# Designing a nanobody against the Pam3 plug gp18 domain

The target is a cyanophage baseplate Pam3 plug gp18 domain-containing protein from an Acetobacteraceae bacterium.

Target sequence: MSEAFLIPISALSDQKFTLEIQNQKLQLHLRQRKYGLYCDLWINDVLRLAGRLCLDRTFLLQDSTRPLQGDFIFIDTQGQEDPDYSALGERFKLYFQSM

Starting nanobody, numbered sequentially along the chain: QVQLVESGGGLVQAGGSLRLSCAASGNLPENSTMGWYRQTPGSQRELVATIDVRGGGFAGNTNYVDSVKGRFTISGDNAKNTVYLQMSSLKPEDTAVYYCNLRITNPRLQIRADYWGQGTQVTVSS

This is the structural model for those sequences.
């Protein structure tokens, strides 16, 4: 069944954190740049996303989810704007949605 | 939402005491654990002590690595959302960078997230 898990993140222009999801080791690196918030993402130390622009209500991994059964998605809780570092964790929430 | 701010490290003589603090901003989720880890150069980060978060506060179980039992005490202050490590009878082998950790789990989704502070140096001279 599909479920969403809120991933706590900080309102910082540069942050890196690790997750274990479905017995897979993940690392995410979120960086604010001129045009938006960008994500690098590793699964089991293999880089899967390099500089992915984070967009509102748009899955991050898309075709690159294996072996995860699920994906990440940012949600603007106050509108439909793309995430910005200054309101990460509050207005702009990151979820893992299982599939 | 959760940020970890550490303080209290420093230089102390063997046999002395230090108290480390780690303030967490925001509400702590259910099924979370806060604790302290330490690391010396060339080694893996080692667990020191943990305290479970229950009912939005520090009222759960504590755990310690054997080498610090009887010398270190982990505790929490719910009003300040802060975890402490009281370190007594310090030995030169306790010299390390000490890191605050918040671990959040969701067993149903098989998720575990770890959040770390910046680390604070503890140096115990002989």

Every structure and binding outcome here is a computed prediction, and none has been measured in an experiment.

## CDR3 and the target's strands

The starting design is the first reference, the design to beat. In its CDR3 loop, N106 rests against the target's F5, while R112 lies along the target's E20, forming a salt bridge and a backbone hydrogen bond. Is predicted binding tighter, looser or the same with N106Y/R112N?

Looser. The model cannot place this variant reliably. Losing the positive charge or crowding F5 with tyrosine could be responsible, but this trial cannot separate the two.

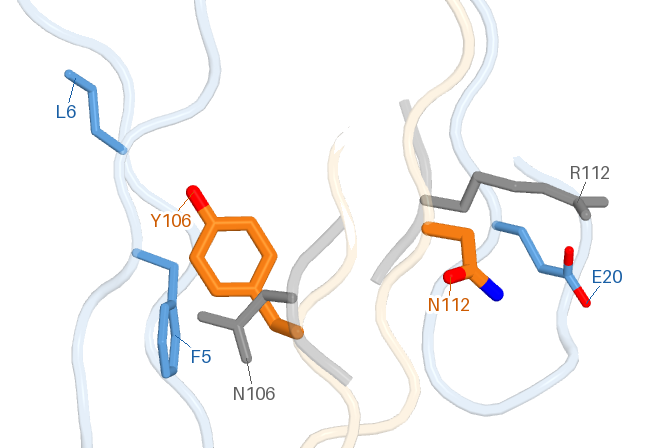
N106Y/R112N near the target's F5, L6 and E20, with old side chains gray, new ones orange and target residues blue. Each close-up shows one of several predicted models, with close polar atoms joined by dashes; a bond that most other predictions lack is treated as absent in the text.

The binder's L109, also in CDR3, touches the target's E3. How would you characterise the impact of L109T on the modelled bound state?

It is destabilised, and no dependable pose emerges. Threonine is shorter and more polar, so it probably covers less of the target than leucine does.

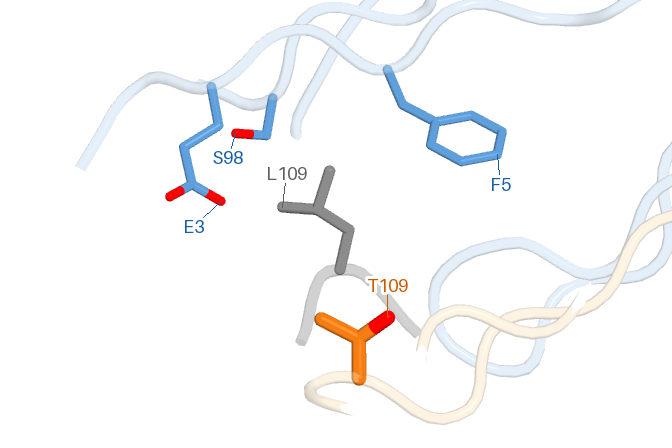
L109T overlaid on the earlier pose, near the target's E3, F5 and S98.

Further along CDR3, A113 only grazes the target's L19, while N106 sits against the target's F5. How is predicted binding affected by N106A/A113F?

Positively, and this variant becomes the reference. The binder's A106 keeps the F5 contact, and F113 reaches the target's P8, F17 and L19. The pose shifts, costing the binder's I104 its contact with P8 and Y115 its hydrogen bond to the P8 backbone. A ring covering a hydrophobic patch plausibly explains the gain, although either change may contribute.

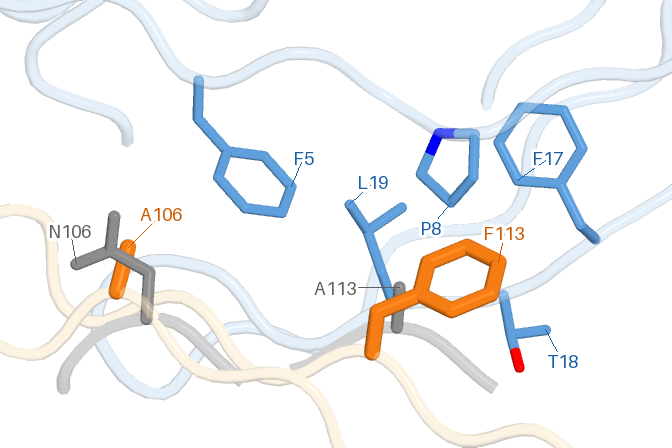
N106A/A113F with the target's F5, P8, F17, T18 and L19.

The binder's F113 now spans the target's P8, F17 and L19. How does F113L look for predicted binding?

Unremarkable, with binding about the same, so F113 stays. Leucine keeps P8 and L19 but misses F17, while the binder's Y115 regains its hydrogen bond to P8. These differences may offset each other, and an aromatic ring appears optional here.

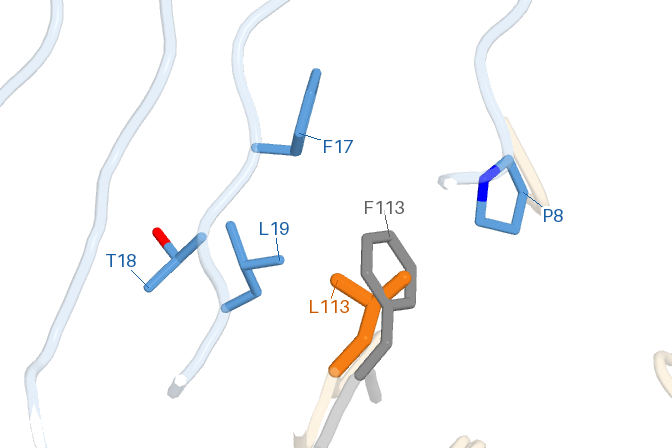
F113L beside the target's P8, F17, T18 and L19.

## The target's E20 and E3

The binder's R112 pairs with the target's E20 through both side chain and backbone. Does R112D leave the target bound more firmly than the reference does, according to the model?

No, far less firmly, and the binder's placement becomes uncertain. Aspartate can still offer a backbone hydrogen bond, so the likely cause is the swap of a salt bridge for two neighbouring negative charges.

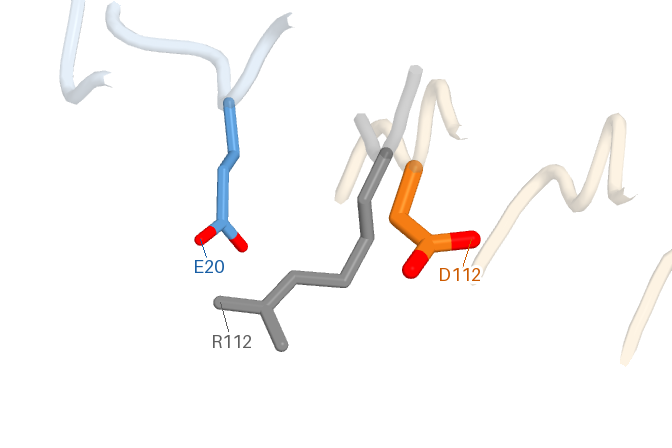
R112D superimposed on the earlier pose, next to the target's E20.

In the current reference, the binder's L109 touches the target's F5 as well as E3. What is your verdict on L109T here: tighter, looser or the same predicted binding?

Much looser, with no trustworthy pose. Threonine probably lacks the reach and nonpolar surface to lie against the F5 ring.

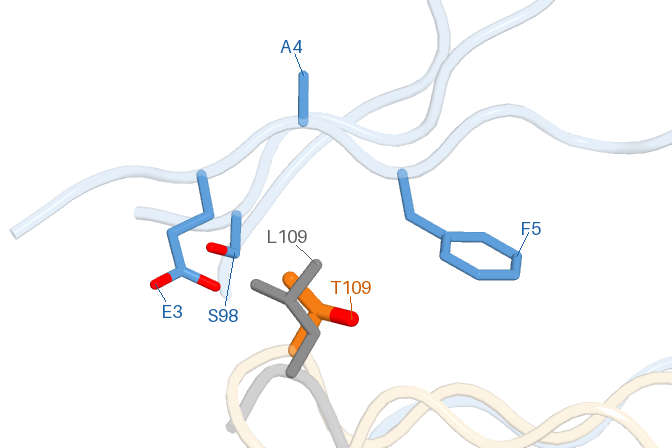
L109T near the target's E3, A4, F5 and S98.

The binder's R108 forms a salt bridge with the target's E3, next to where L109 meets E3 and F5. What does R108N/L109T do to the computed bound state?

It is greatly destabilised, and the model settles on no clear arrangement. Asparagine cannot form the salt bridge, but L109T alone is already very damaging, so the value of R108 remains unknown.

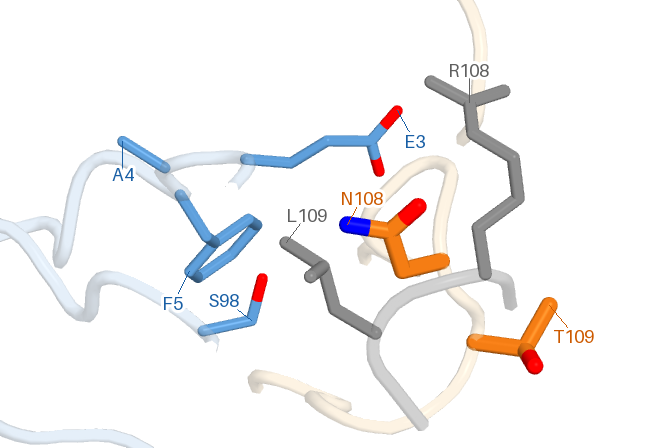
R108N/L109T laid over the earlier pose, with the target's E3, A4, F5 and S98.

## Around the target's Q22 and F17

The binder's A106 touches the target's F5, and I111 touches F5 and I21. The binder's Q110 lies against the target's Q22, sharing a backbone hydrogen bond. How is predicted binding affected by A106Q/Q110E/I111L?

Very negatively, leaving no reliable contacts to inspect. Glutamine adds bulk, glutamate brings negative charge near the target's E20, and leucine branches differently from isoleucine. Any of these could disturb the fit.

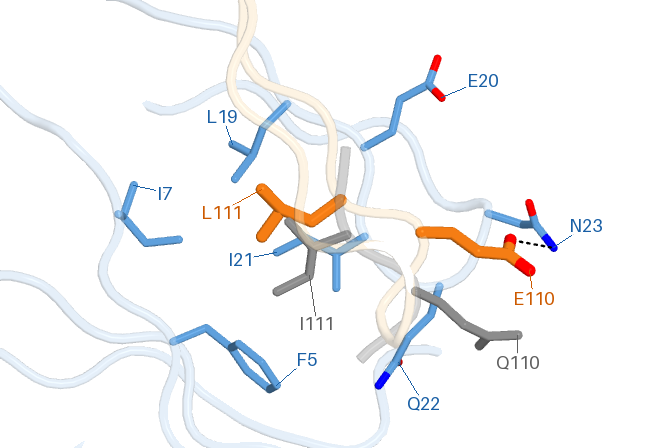
The Q110E/I111L changes among the target's F5, I7, L19, E20, I21, Q22 and N23.

The binder's F113 still covers the target's P8, F17 and L19. How does F113Y look for modelled binding?

Very poor: binding deteriorates sharply and the pose is unresolved. Tyrosine adds only a hydroxyl at the ring's tip, which may be forced into nonpolar surroundings without a hydrogen-bond partner.

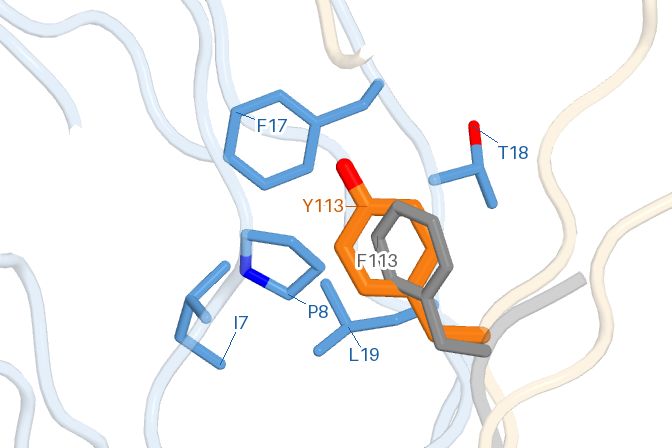
F113Y with the target's I7, P8, F17, T18 and L19.

At the same patch of P8, F17 and L19, the binder's phenylalanine can also be exchanged for tryptophan. Is F113W predicted to hold the target more firmly than the reference does?

Yes, more firmly, and W113 is carried forward. It keeps all three contacts and adds the target's I7, while the binder's L109 gains the target's A4. The broader ring probably covers more hydrophobic surface, which suggests that size alone was not tyrosine's problem.

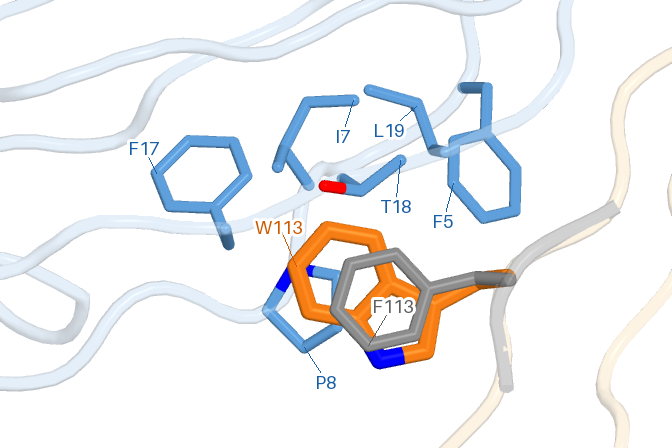
F113W against the target's F5, I7, P8, F17, T18 and L19.

## The target's N-terminal strand and its neighbours

With W113 in place, the binder's L109 lies across the target's E3, A4 and F5. Would you call predicted binding tighter, looser or the same with L109T?

Far looser, and the model again finds no convincing placement. Better packing at binder position 113 does not seem to make up for losing leucine along this strand.

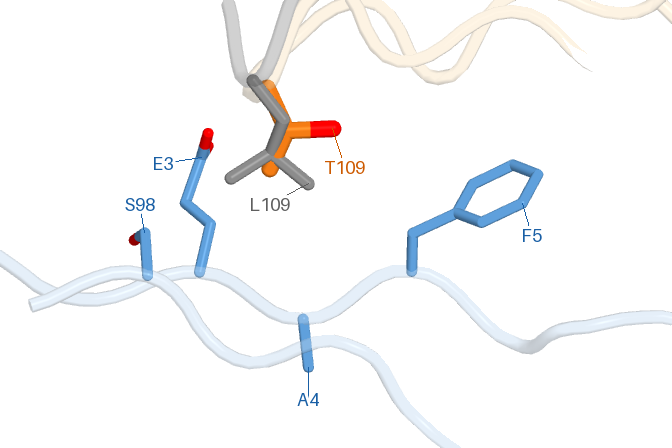
L109T mapped onto the earlier pose, beside the target's E3, A4, F5 and S98.

The binder's A106 and L109 both meet the target's F5, with L109 also touching E3 and A4. How would you describe the effect of A106V/L109T on the modelled bound state?

It is strongly destabilised, with no well-defined pose. L109T could account for this by itself, so all we learn about valine is that it does not rescue the loss.

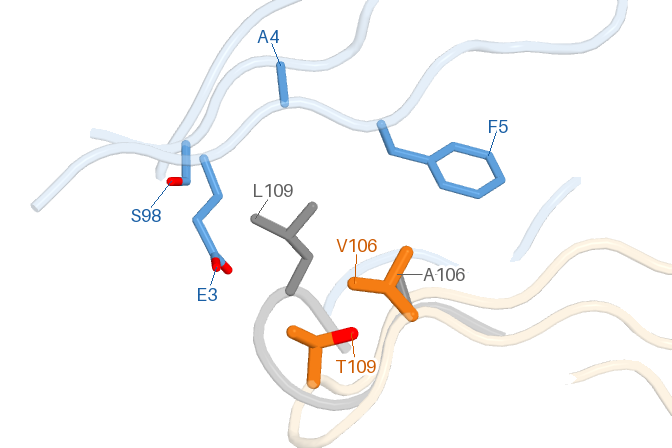
A106V/L109T overlaid on the earlier pose, near the target's E3, A4, F5 and S98.

The binder's D52, in CDR2, has no lasting contact with the target. Its L109 touches the target's E3, A4 and F5, and W113 touches I7, P8, F17 and L19. How does predicted binding respond to D52S/L109T/W113F?

Very negatively, and the complex cannot be modelled with confidence. L109T is again the likeliest cause. Returning to phenylalanine may add to the loss, and the effect of D52S cannot be read separately.

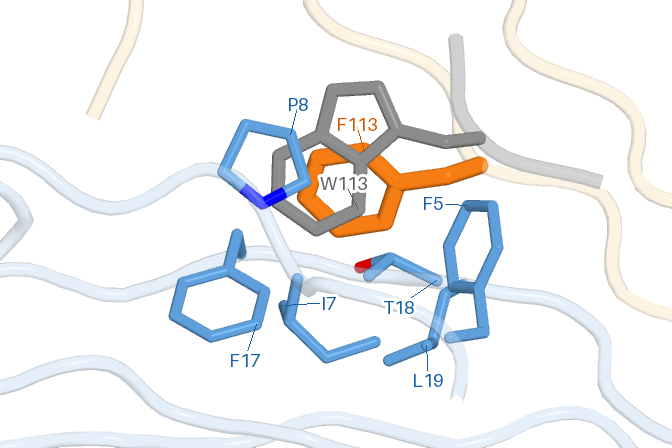
The W113F change near the target's F5, I7, P8, F17, T18 and L19.

## The polar and hydrophobic faces of CDR3

The binder's R108 and R112 form salt bridges with the target's E3 and E20 respectively, and Q110 pairs with the target's Q22. How does R108K/Q110H/R112Y look for predicted binding?

Very poor, and the binder has no secure position. Lysine keeps the charge at 108 and histidine alters the shape facing Q22, while tyrosine removes the charge facing E20. That lost charge fits the earlier results at 112, though no change is isolated here.

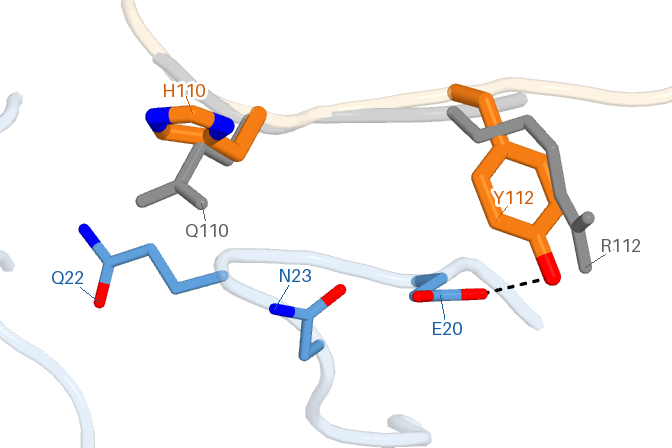
The Q110H/R112Y changes beside the target's E20, Q22 and N23.

The binder's I111 nestles against the target's F5, I21 and F96. I'm curious: is I111V expected to bind the target more firmly than the reference does?

Yes, more firmly, and it becomes the reference. Valine keeps F5 and I21 but loses F96, so the contacts do not explain the gain. Perhaps the smaller side chain, still branched next to the backbone, lets the loop settle more easily.

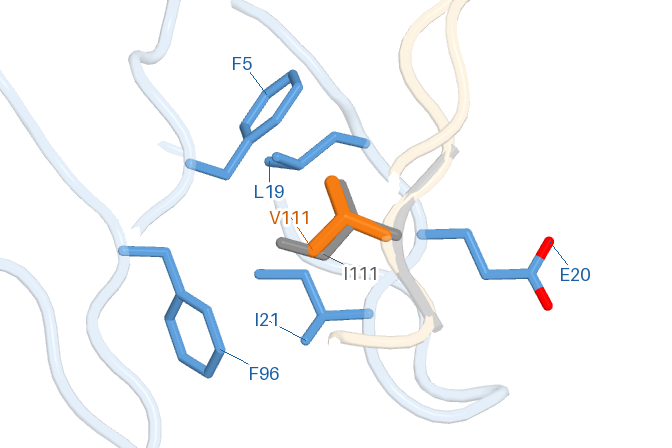
I111V among the target's F5, L19, E20, I21 and F96.

The binder's S32, in CDR1, makes no persistent target contact. In CDR3, W113 now touches the target's F5, I7, P8, F17 and L19, and Y115 touches P8. What is your verdict on S32A/W113F/Y115W: tighter, looser or the same predicted binding?

Tighter, and all three changes are kept. The binder's A32 still has no steady contact, F113 retains everything except I7, W115 rests on P8, and I104 regains P8. Since tryptophan earlier outperformed phenylalanine at 113, the gain may come from how these residues fit together around P8, but no single change can be credited.

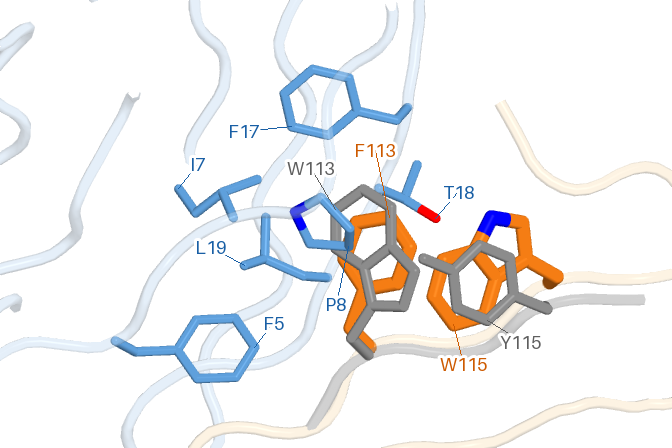
The W113F/Y115W changes with the target's F5, I7, P8, F17, T18 and L19.

## What the target wants

This last variant, S32A/N106A/I111V/A113F/Y115W relative to the start, is the best overall. Its predicted binding is far better than the starting design's, although the modelled interface is only moderately confident.

Final sequence: QVQLVESGGGLVQAGGSLRLSCAASGNLPENATMGWYRQTPGSQRELVATIDVRGGGFAGNTNYVDSVKGRFTISGDNAKNTVYLQMSSLKPEDTAVYYCNLRITAPRLQVRFDWWGQGTQVTVSS

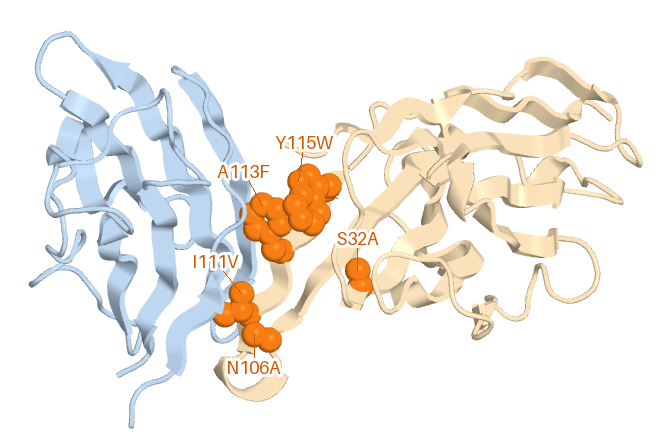
The whole final complex, with the target pale blue, the binder pale orange and side chains that differ from the start as orange spheres.

The predictions favor an interface carried by CDR3, with nonpolar side chains covering the target's F5, P8, F17, L19 and I21. Binder position 109 suits leucine, and 111 prefers valine to isoleucine. Position 113 takes phenylalanine, leucine or tryptophan, with the best choice possibly depending on its neighbours. The best design also has I104 against F5 and P8, a small A106 against F5 and W115 against P8, though none was tested alone.

On the polar side, the predictions favor the binder's R112 facing the target's E20, with backbone hydrogen bonds to E20 and, from Q110, to Q22. The binder's R108 pairs with the target's E3, but its importance is less certain. The clearest things to avoid in the binder are threonine at 109, aspartate at 112 and tyrosine at 113, each of which weakens predicted binding on its own.